# A nanobody against a bacterial ACT domain-containing protein

The starting design was a 124-residue nanobody lying across the strands and an adjoining loop of its target, a bacterial ACT domain-containing protein. All structures and binding changes here came from computational prediction, not measurement.

Target sequence: MLLTSSYNMYFYVFFKNNTTGMFSRILNQIERFGFKVKSIEDISAFADKDYVEIYIHVVEDIGIAKKVENKIKKIIDVIDCQFILKIK

Starting design: QVQLVESGGGLVQAGDSLRLACAASGITGEILAVGWFRQAPGKEREYIARIVVLVDRAYYADSVKGRYTISRDNAKNTAYLQMNSLKPEDTANYYCAALLRPRGGGETEKEVYWGQGTQVTVSS

Residues are numbered sequentially along each chain, without an antibody numbering scheme. The nanobody surrounded the target's Phe46 with Ala33, Phe37, Arg50, Ala97 and Val112, while its CDR2 loop covered the target's Tyr12, Tyr55 and Ile84. Salt bridges joined it to the target's Glu41, Glu53, Asp80 and Lys86.

Swaps were made only in the nanobody, each set applied to the working design, meaning the best so far.

## 1. Positions 30, 33, 35 and 99

In CDR1, Glu30 to Gln removed the charge paired with target Lys86, while Ala33 to Ser and Gly35 to Phe changed residues beside target Phe46. In CDR3, Leu99 to Tyr replaced a contact with target Ile43 and Ala45.

The design ranked far lower, with no reliable binding pose. A ring in place of glycine may have crowded target Phe46, though no swap was isolated.

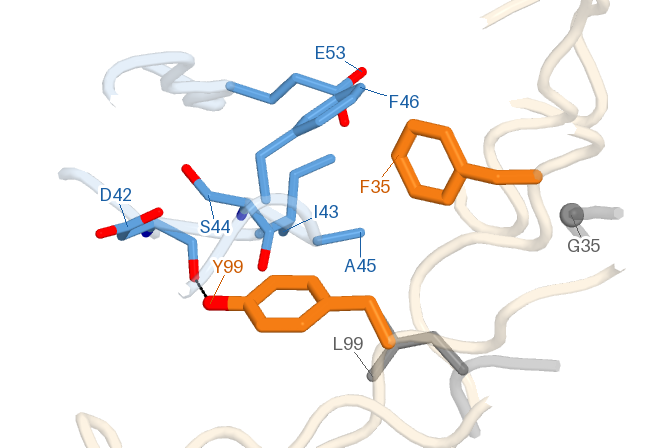
Leu99 to Tyr and Gly35 to Phe near target Ile43, Ala45 and Phe46, with old side chains gray, new ones orange and target residues blue. Only one of the repeated predictions is pictured each time, with dashes for its possible hydrogen bonds; only those that persist from model to model count as bonds in the text.

## 2. Positions 32, 33, 55 and 59

The CDR1 swaps were Leu32 to Phe, where leucine grazed target Glu41 and Tyr55, and Ala33 to Gln, against target Phe46. In CDR2, Val55 to Leu sat on target Tyr12, Gln82 and Ile84, and Tyr59 to Leu removed a ring that touched target Tyr12 and Phe14 and hydrogen-bonded to Asp80.

The modelled interface improved, and this became the working design. Phe32 packed against target Glu41, Ile43 and Tyr55. Gln33 stayed on target Phe46 and added hydrogen bonds to Glu53 and the Ile43 backbone. Leu55 kept valine's partners. The fuller CDR1 contact plausibly outweighed Leu59's faint contact and the loss of Glu30's salt bridge.

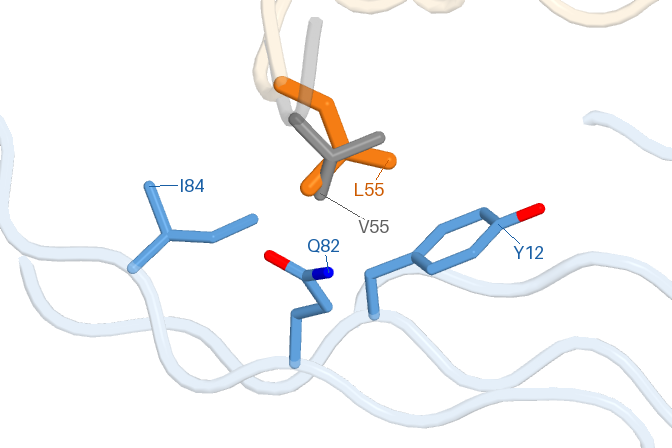
Val55 to Leu beside target Tyr12, Gln82 and Ile84.

## 3. Positions 57, 59 and 99

Arg57 to Val, in CDR2, removed a salt bridge with target Asp80. Leu59 to Tyr restored the original residue where leucine only brushed target Tyr12 and Glu53, and Leu99 to Tyr lay over target Ile43, Ala45 and Phe46.

The design came out behind in the prediction. Tyr59 regained its earlier contacts and Tyr99 kept leucine's, but Val57 scarcely reached target Gln82. The binder's Glu107 also drew near the like-charged target Glu41. These electrostatic costs may have exceeded the gains.

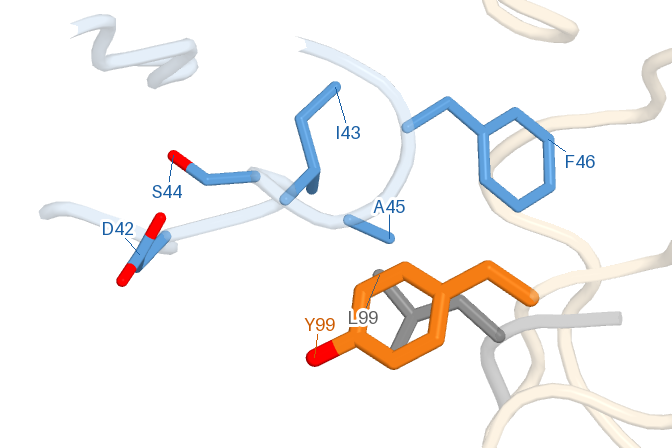
Leu99 to Tyr along the target stretch from Asp42 to Phe46.

## 4. Positions 52, 55 and 99

Val52 to Ile and Leu55 to Trp enlarged CDR2 residues resting on target Tyr12, the first also touching Tyr55 and the second Gln82 and Ile84. Leu99 to Ala shortened the side chain covering target Ile43, Ala45 and Phe46.

The predicted effect was strongly negative, and no dependable pose emerged. Crowding on the target's strands and lost cover on its loop were both possible causes.

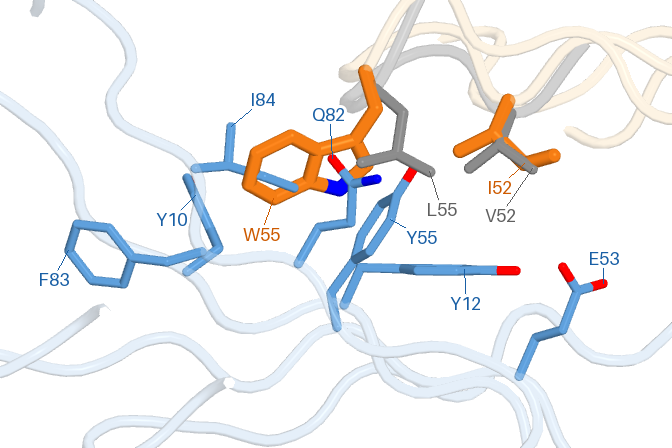
Leu55 to Trp and Val52 to Ile, overlaid on the earlier pose near target Tyr12, Tyr55 and Ile84.

## 5. Positions 55, 57, 59 and 99

Leu55 to Pro, over target Tyr12, Gln82 and Ile84, joined the swaps of design 3: Arg57 to Val at the bridge to target Asp80, Leu59 to Tyr near target Tyr12, and Leu99 to Tyr on the target's loop.

This combination ranked higher and became the working design. Pro55 and Tyr99 kept their predecessors' partners, Val57 made only light contact, and Tyr59 hydrogen-bonded to target Tyr12 and Asp80 while packing on Phe14. Only proline separated this design from design 3, so it made the difference in this setting. Its ring restricts the backbone and may have held CDR2 in a favorable shape.

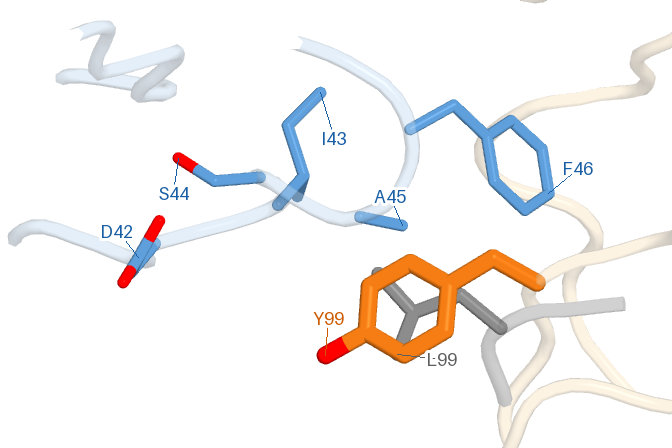
Leu99 to Tyr beside target Ile43, Ala45 and Phe46.

## 6. Positions 32, 59, 99 and 110

Phe32 to Trp enlarged the ring on target Glu41, Ile43 and Tyr55, and Tyr99 to Phe removed a hydroxyl over the target's loop. Tyr59 to Ile gave up hydrogen bonds to target Tyr12 and Asp80. Lys110 to Asn, in CDR3, replaced a lysine bound to target Glu41 and the Asp42 backbone.

The modelled interface deteriorated sharply, leaving the pose uncertain. Losing several polar anchors together may have been responsible.

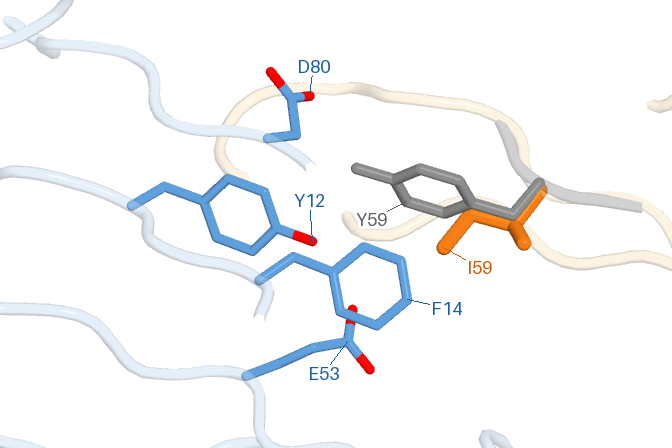
Tyr59 to Ile, placed on the earlier pose near target Tyr12, Phe14 and Asp80.

## 7. Positions 30, 35, 59 and 98

Glu30 to Thr changed a residue skimming target Tyr55, and Gly35 to Asp and Ala98 to Tyr changed ones at the edge of target Phe46. Tyr59 to Trp removed the hydroxyl near target Tyr12 and Asp80.

The design fell far behind in the prediction and could not be placed with confidence. A carboxylate beside target Phe46 could have been costly, since burying an unpaired charge is unfavorable.

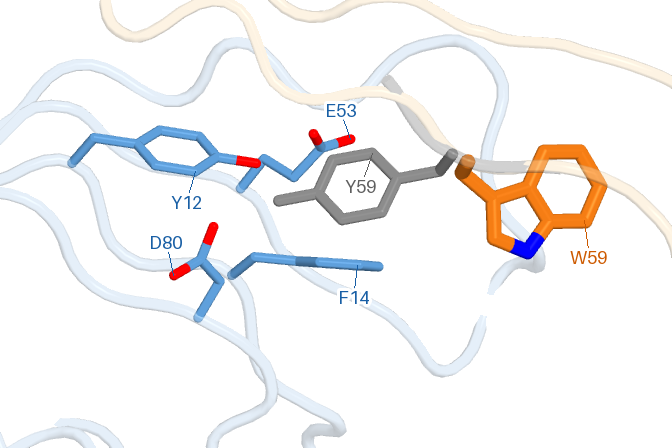
Tyr59 to Trp, overlaid on the earlier pose beside target Tyr12, Phe14 and Asp80.

## 8. Positions 52, 54 and 99

Val52 to Gln and Tyr99 to His put more polar groups against target Tyr12 and the target's loop, respectively. Leu54 to Pro altered a CDR2 residue that lay on target Ile84 and Lys86 and hydrogen-bonded through its backbone to target Tyr55.

The result ranked much lower, without a trustworthy pose. Proline lacks a backbone NH and may have disturbed that bond, while the other swaps may have weakened hydrophobic packing.

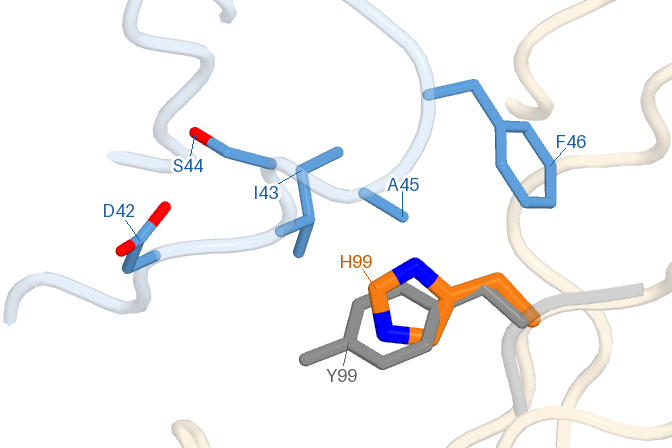
Tyr99 to His, set on the earlier pose along target Asp42 to Phe46.

## 9. Positions 35, 50 and 59

Gly35 to Tyr added bulk near target Phe46. Arg50 to Tyr replaced a CDR2 residue that lay against target Phe46 and Ala47 and paired with Glu53. Tyr59 to Ser removed the ring on target Phe14.

The predicted effect was heavily negative, and the pose was unresolved. Tyrosine could not supply arginine's charge, and the added rings may have competed for room around target Phe46.

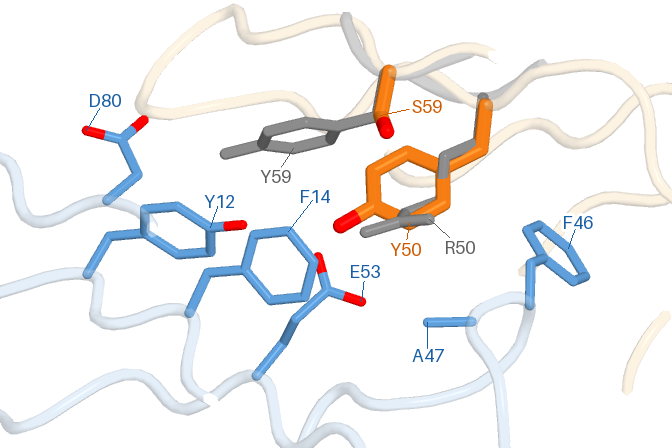
Arg50 to Tyr and Tyr59 to Ser on the earlier pose, near target Phe14, Phe46 and Glu53.

## 10. Positions 32, 52 and 54

Phe32 to Lys replaced the ring on target Glu41, Ile43 and Tyr55. Val52 to Leu sat on target Tyr12, and Leu54 to Val on target Ile84 and Lys86.

The design ranked far lower. Lys32 formed no salt bridge with target Glu41 and hardly touched the surface, while Lys110 switched from target Glu41 to Asp42. Leu52 stayed on target Tyr12, and Val54 traded target Lys86 for Tyr10. The lost aromatic packing probably contributed.

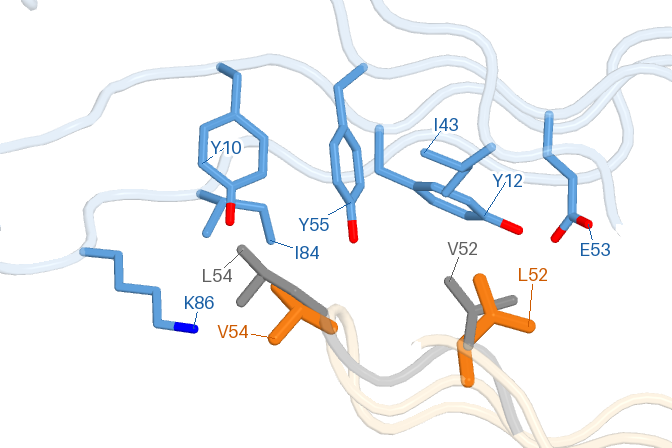
Leu54 to Val and Val52 to Leu among target Tyr10, Tyr12, Tyr55 and Ile84.

## 11. Positions 33, 52 and 98

Gln33 to Arg changed the residue linking target Ile43, Phe46 and Glu53. Val52 to Asn lay on target Tyr12, and Ala98 to Leu at the fringe of target Phe46.

The modelled interface deteriorated greatly. Arg33 formed a salt bridge and Asn52 a hydrogen bond with target Glu53, but they left target Phe46 and Tyr12, respectively. Leu98 found no lasting contact, and Phe32 came off target Ile43 and Tyr55. The new polar bonds apparently could not repay the lost packing.

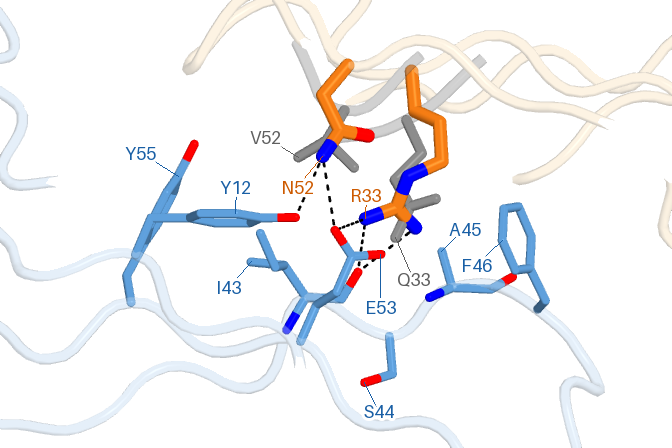
Gln33 to Arg and Val52 to Asn near target Tyr12, Phe46 and Glu53.

## 12. Positions 35, 52, 55 and 99

Gly35 to Leu sat near target Phe46, and Tyr99 to Ile over target Ile43, Ala45 and Phe46. Val52 to Ser and Pro55 to Gln made polar two residues that rested on target Tyr12.

The design came out far behind in the prediction, with no settled pose. Bulk at position 35 and a more flexible, less hydrophobic CDR2 were both plausible causes.

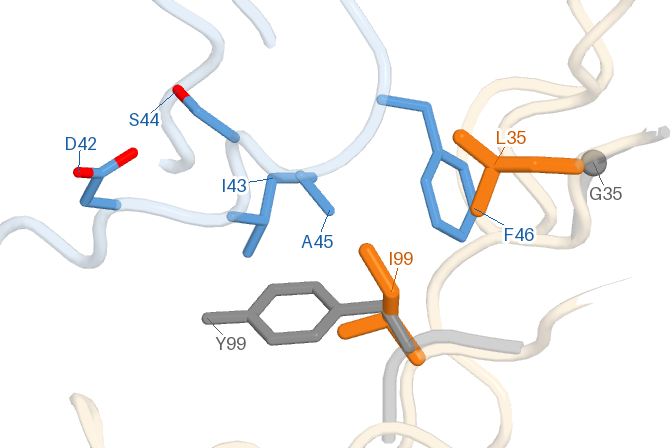
Tyr99 to Ile and Gly35 to Leu, overlaid on the earlier pose by target Ile43, Ala45 and Phe46.

## 13. Positions 50, 55, 57 and 99

Arg50 to Phe removed the partner of target Glu53. Pro55 to Ser and Val57 to Asn replaced a firm and a faint contact near target Tyr12 and Gln82, and Tyr99 to Met took the ring off the target's loop.

The ranking dropped steeply, and no pose was convincing. As in design 9, the loss of arginine's charge was a likely contributor but was not tested alone.

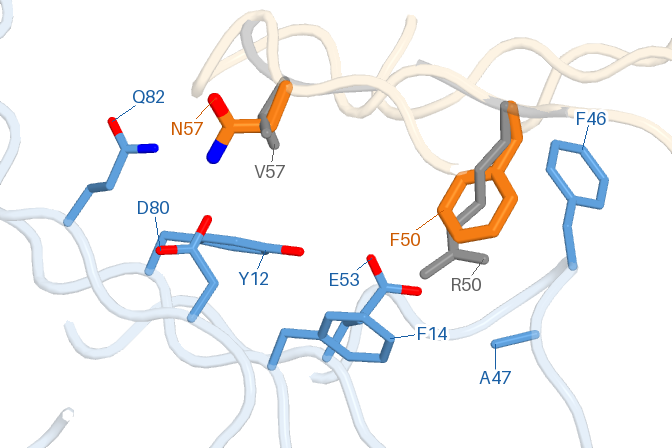
Arg50 to Phe and Val57 to Asn on the earlier pose, near target Phe46, Glu53 and Asp80.

## 14. Positions 35, 56 and 109

Gly35 to Ala added a methyl group just short of target Phe46. Asp56 to Gly in CDR2 and Glu109 to Lys in CDR3 changed residues with no persistent target contact.

The predicted effect was positive, making this the working design. Ala35 packed against target Phe46, perhaps filling a gap too small for the larger residues tried there. Tyr99 reached target Ser44, and Leu54 exchanged target Ile84 for packing on Tyr55. Gly56 and Lys109 stayed clear of the target, but reduced negative charge may have helped near this acidic surface, so the credit could not be assigned.

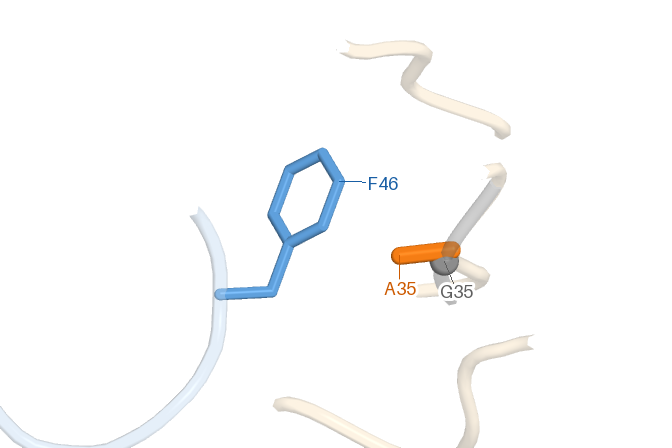
Gly35 to Ala beside target Phe46.

## 15. Positions 32, 52 and 54

Phe32 to Tyr added a hydroxyl to the ring on target Glu41, Ile43 and Tyr55. Val52 to Pro lay on target Tyr12, and Leu54 to Tyr on target Tyr55 and Lys86.

The design ranked much lower. Tyr32 held only target Ile43, Pro52 stayed on target Tyr12, and Tyr54 packed on target Ile84 and Lys86. The binder's Gln33, Ala35 and Phe37 all lost target Phe46, which now met the binder's Tyr47. This suggested that the nanobody had shifted out of its snug fit.

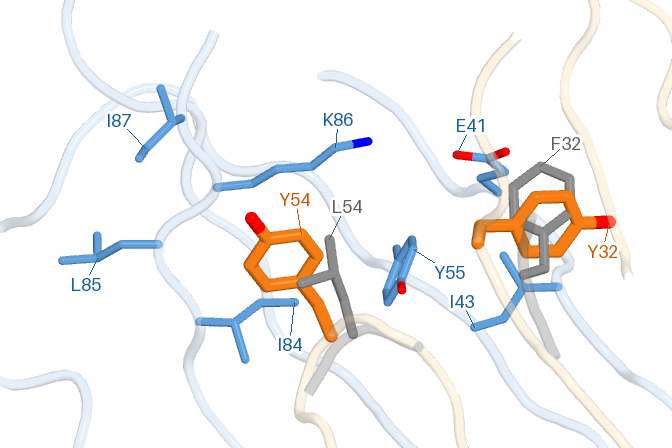
Leu54 to Tyr and Phe32 to Tyr near target Ile43, Tyr55, Ile84 and Lys86.

## 16. Positions 34, 54, 57 and 97

Val34 to Ile in CDR1 and Ala97 to Gln in CDR3 enlarged residues that respectively grazed and pressed against target Phe46. Leu54 to Tyr again sat on target Tyr55 and Lys86, and Val57 to Arg restored the original residue where valine now touched target Tyr12.

The predicted effect was strongly negative, with no reliable pose. Glutamine may have overfilled the space around target Phe46, and Tyr54 was shared with design 15.

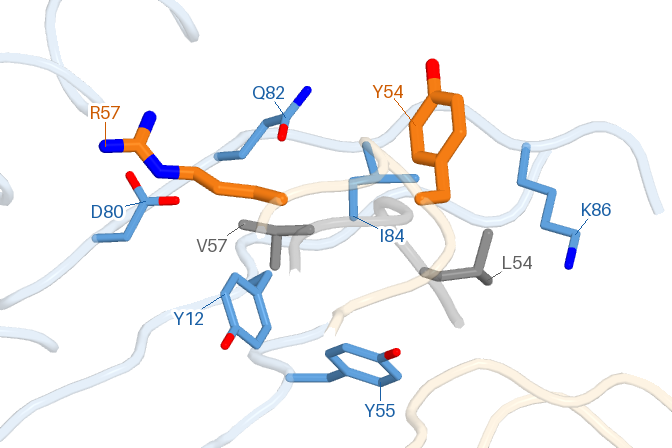
Leu54 to Tyr and Val57 to Arg near target Tyr12, Tyr55, Asp80 and Lys86.

## The final design

Design 14 was the best overall, ranking far higher than the start with a confidently predicted interface. It carried Phe32 and Gln33 from design 2, Pro55, Val57 and Tyr99 from design 5, and its own Ala35, Gly56 and Lys109. Position 59 had returned to tyrosine.

Final sequence: QVQLVESGGGLVQAGDSLRLACAASGITGEIFQVAWFRQAPGKEREYIARIVVLPGVAYYADSVKGRYTISRDNAKNTAYLQMNSLKPEDTANYYCAAYLRPRGGGETKKEVYWGQGTQVTVSS

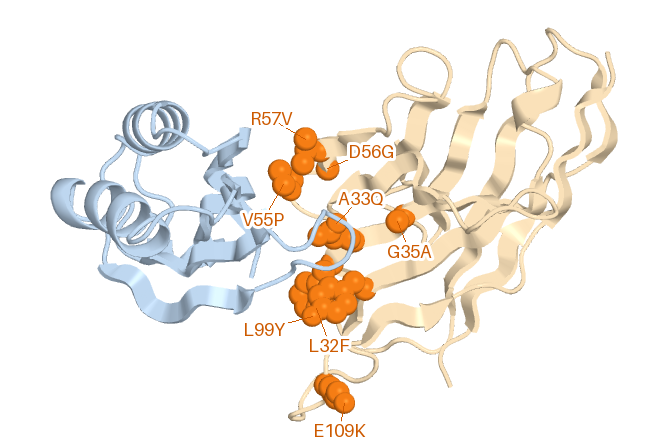
The final complex, with the target pale blue, the binder pale orange and side chains that differ from the start shown as orange spheres.

## What this target wants from a binder

The predictions favored a close pocket around target Phe46, lined by the binder's Gln33, Ala35, Phe37, Arg50, Ala97, Tyr99 and Val112, with small side chains at 35 and 97. On the target's strands they favored hydrophobic cover: Phe32 and Leu54 on target Tyr55, and Val52, a rigid Pro55 and Val57 on target Tyr12. Tyr59 added a hydrogen bond to target Tyr12 and a ring against Phe14.

They also favored positive partners for the target's acids, with Arg50 at Glu53 and Arg101 and Lys110 at Glu41. The starting salt bridges to target Asp80 and Lys86 were dispensable.

The predictions argued against anything larger than alanine at 35, replacing Phe32, Arg50, Val52 or Leu54, and trading packing for polar bonds. Because swaps came in groups, these warnings rested on recurring patterns rather than on single-residue tests.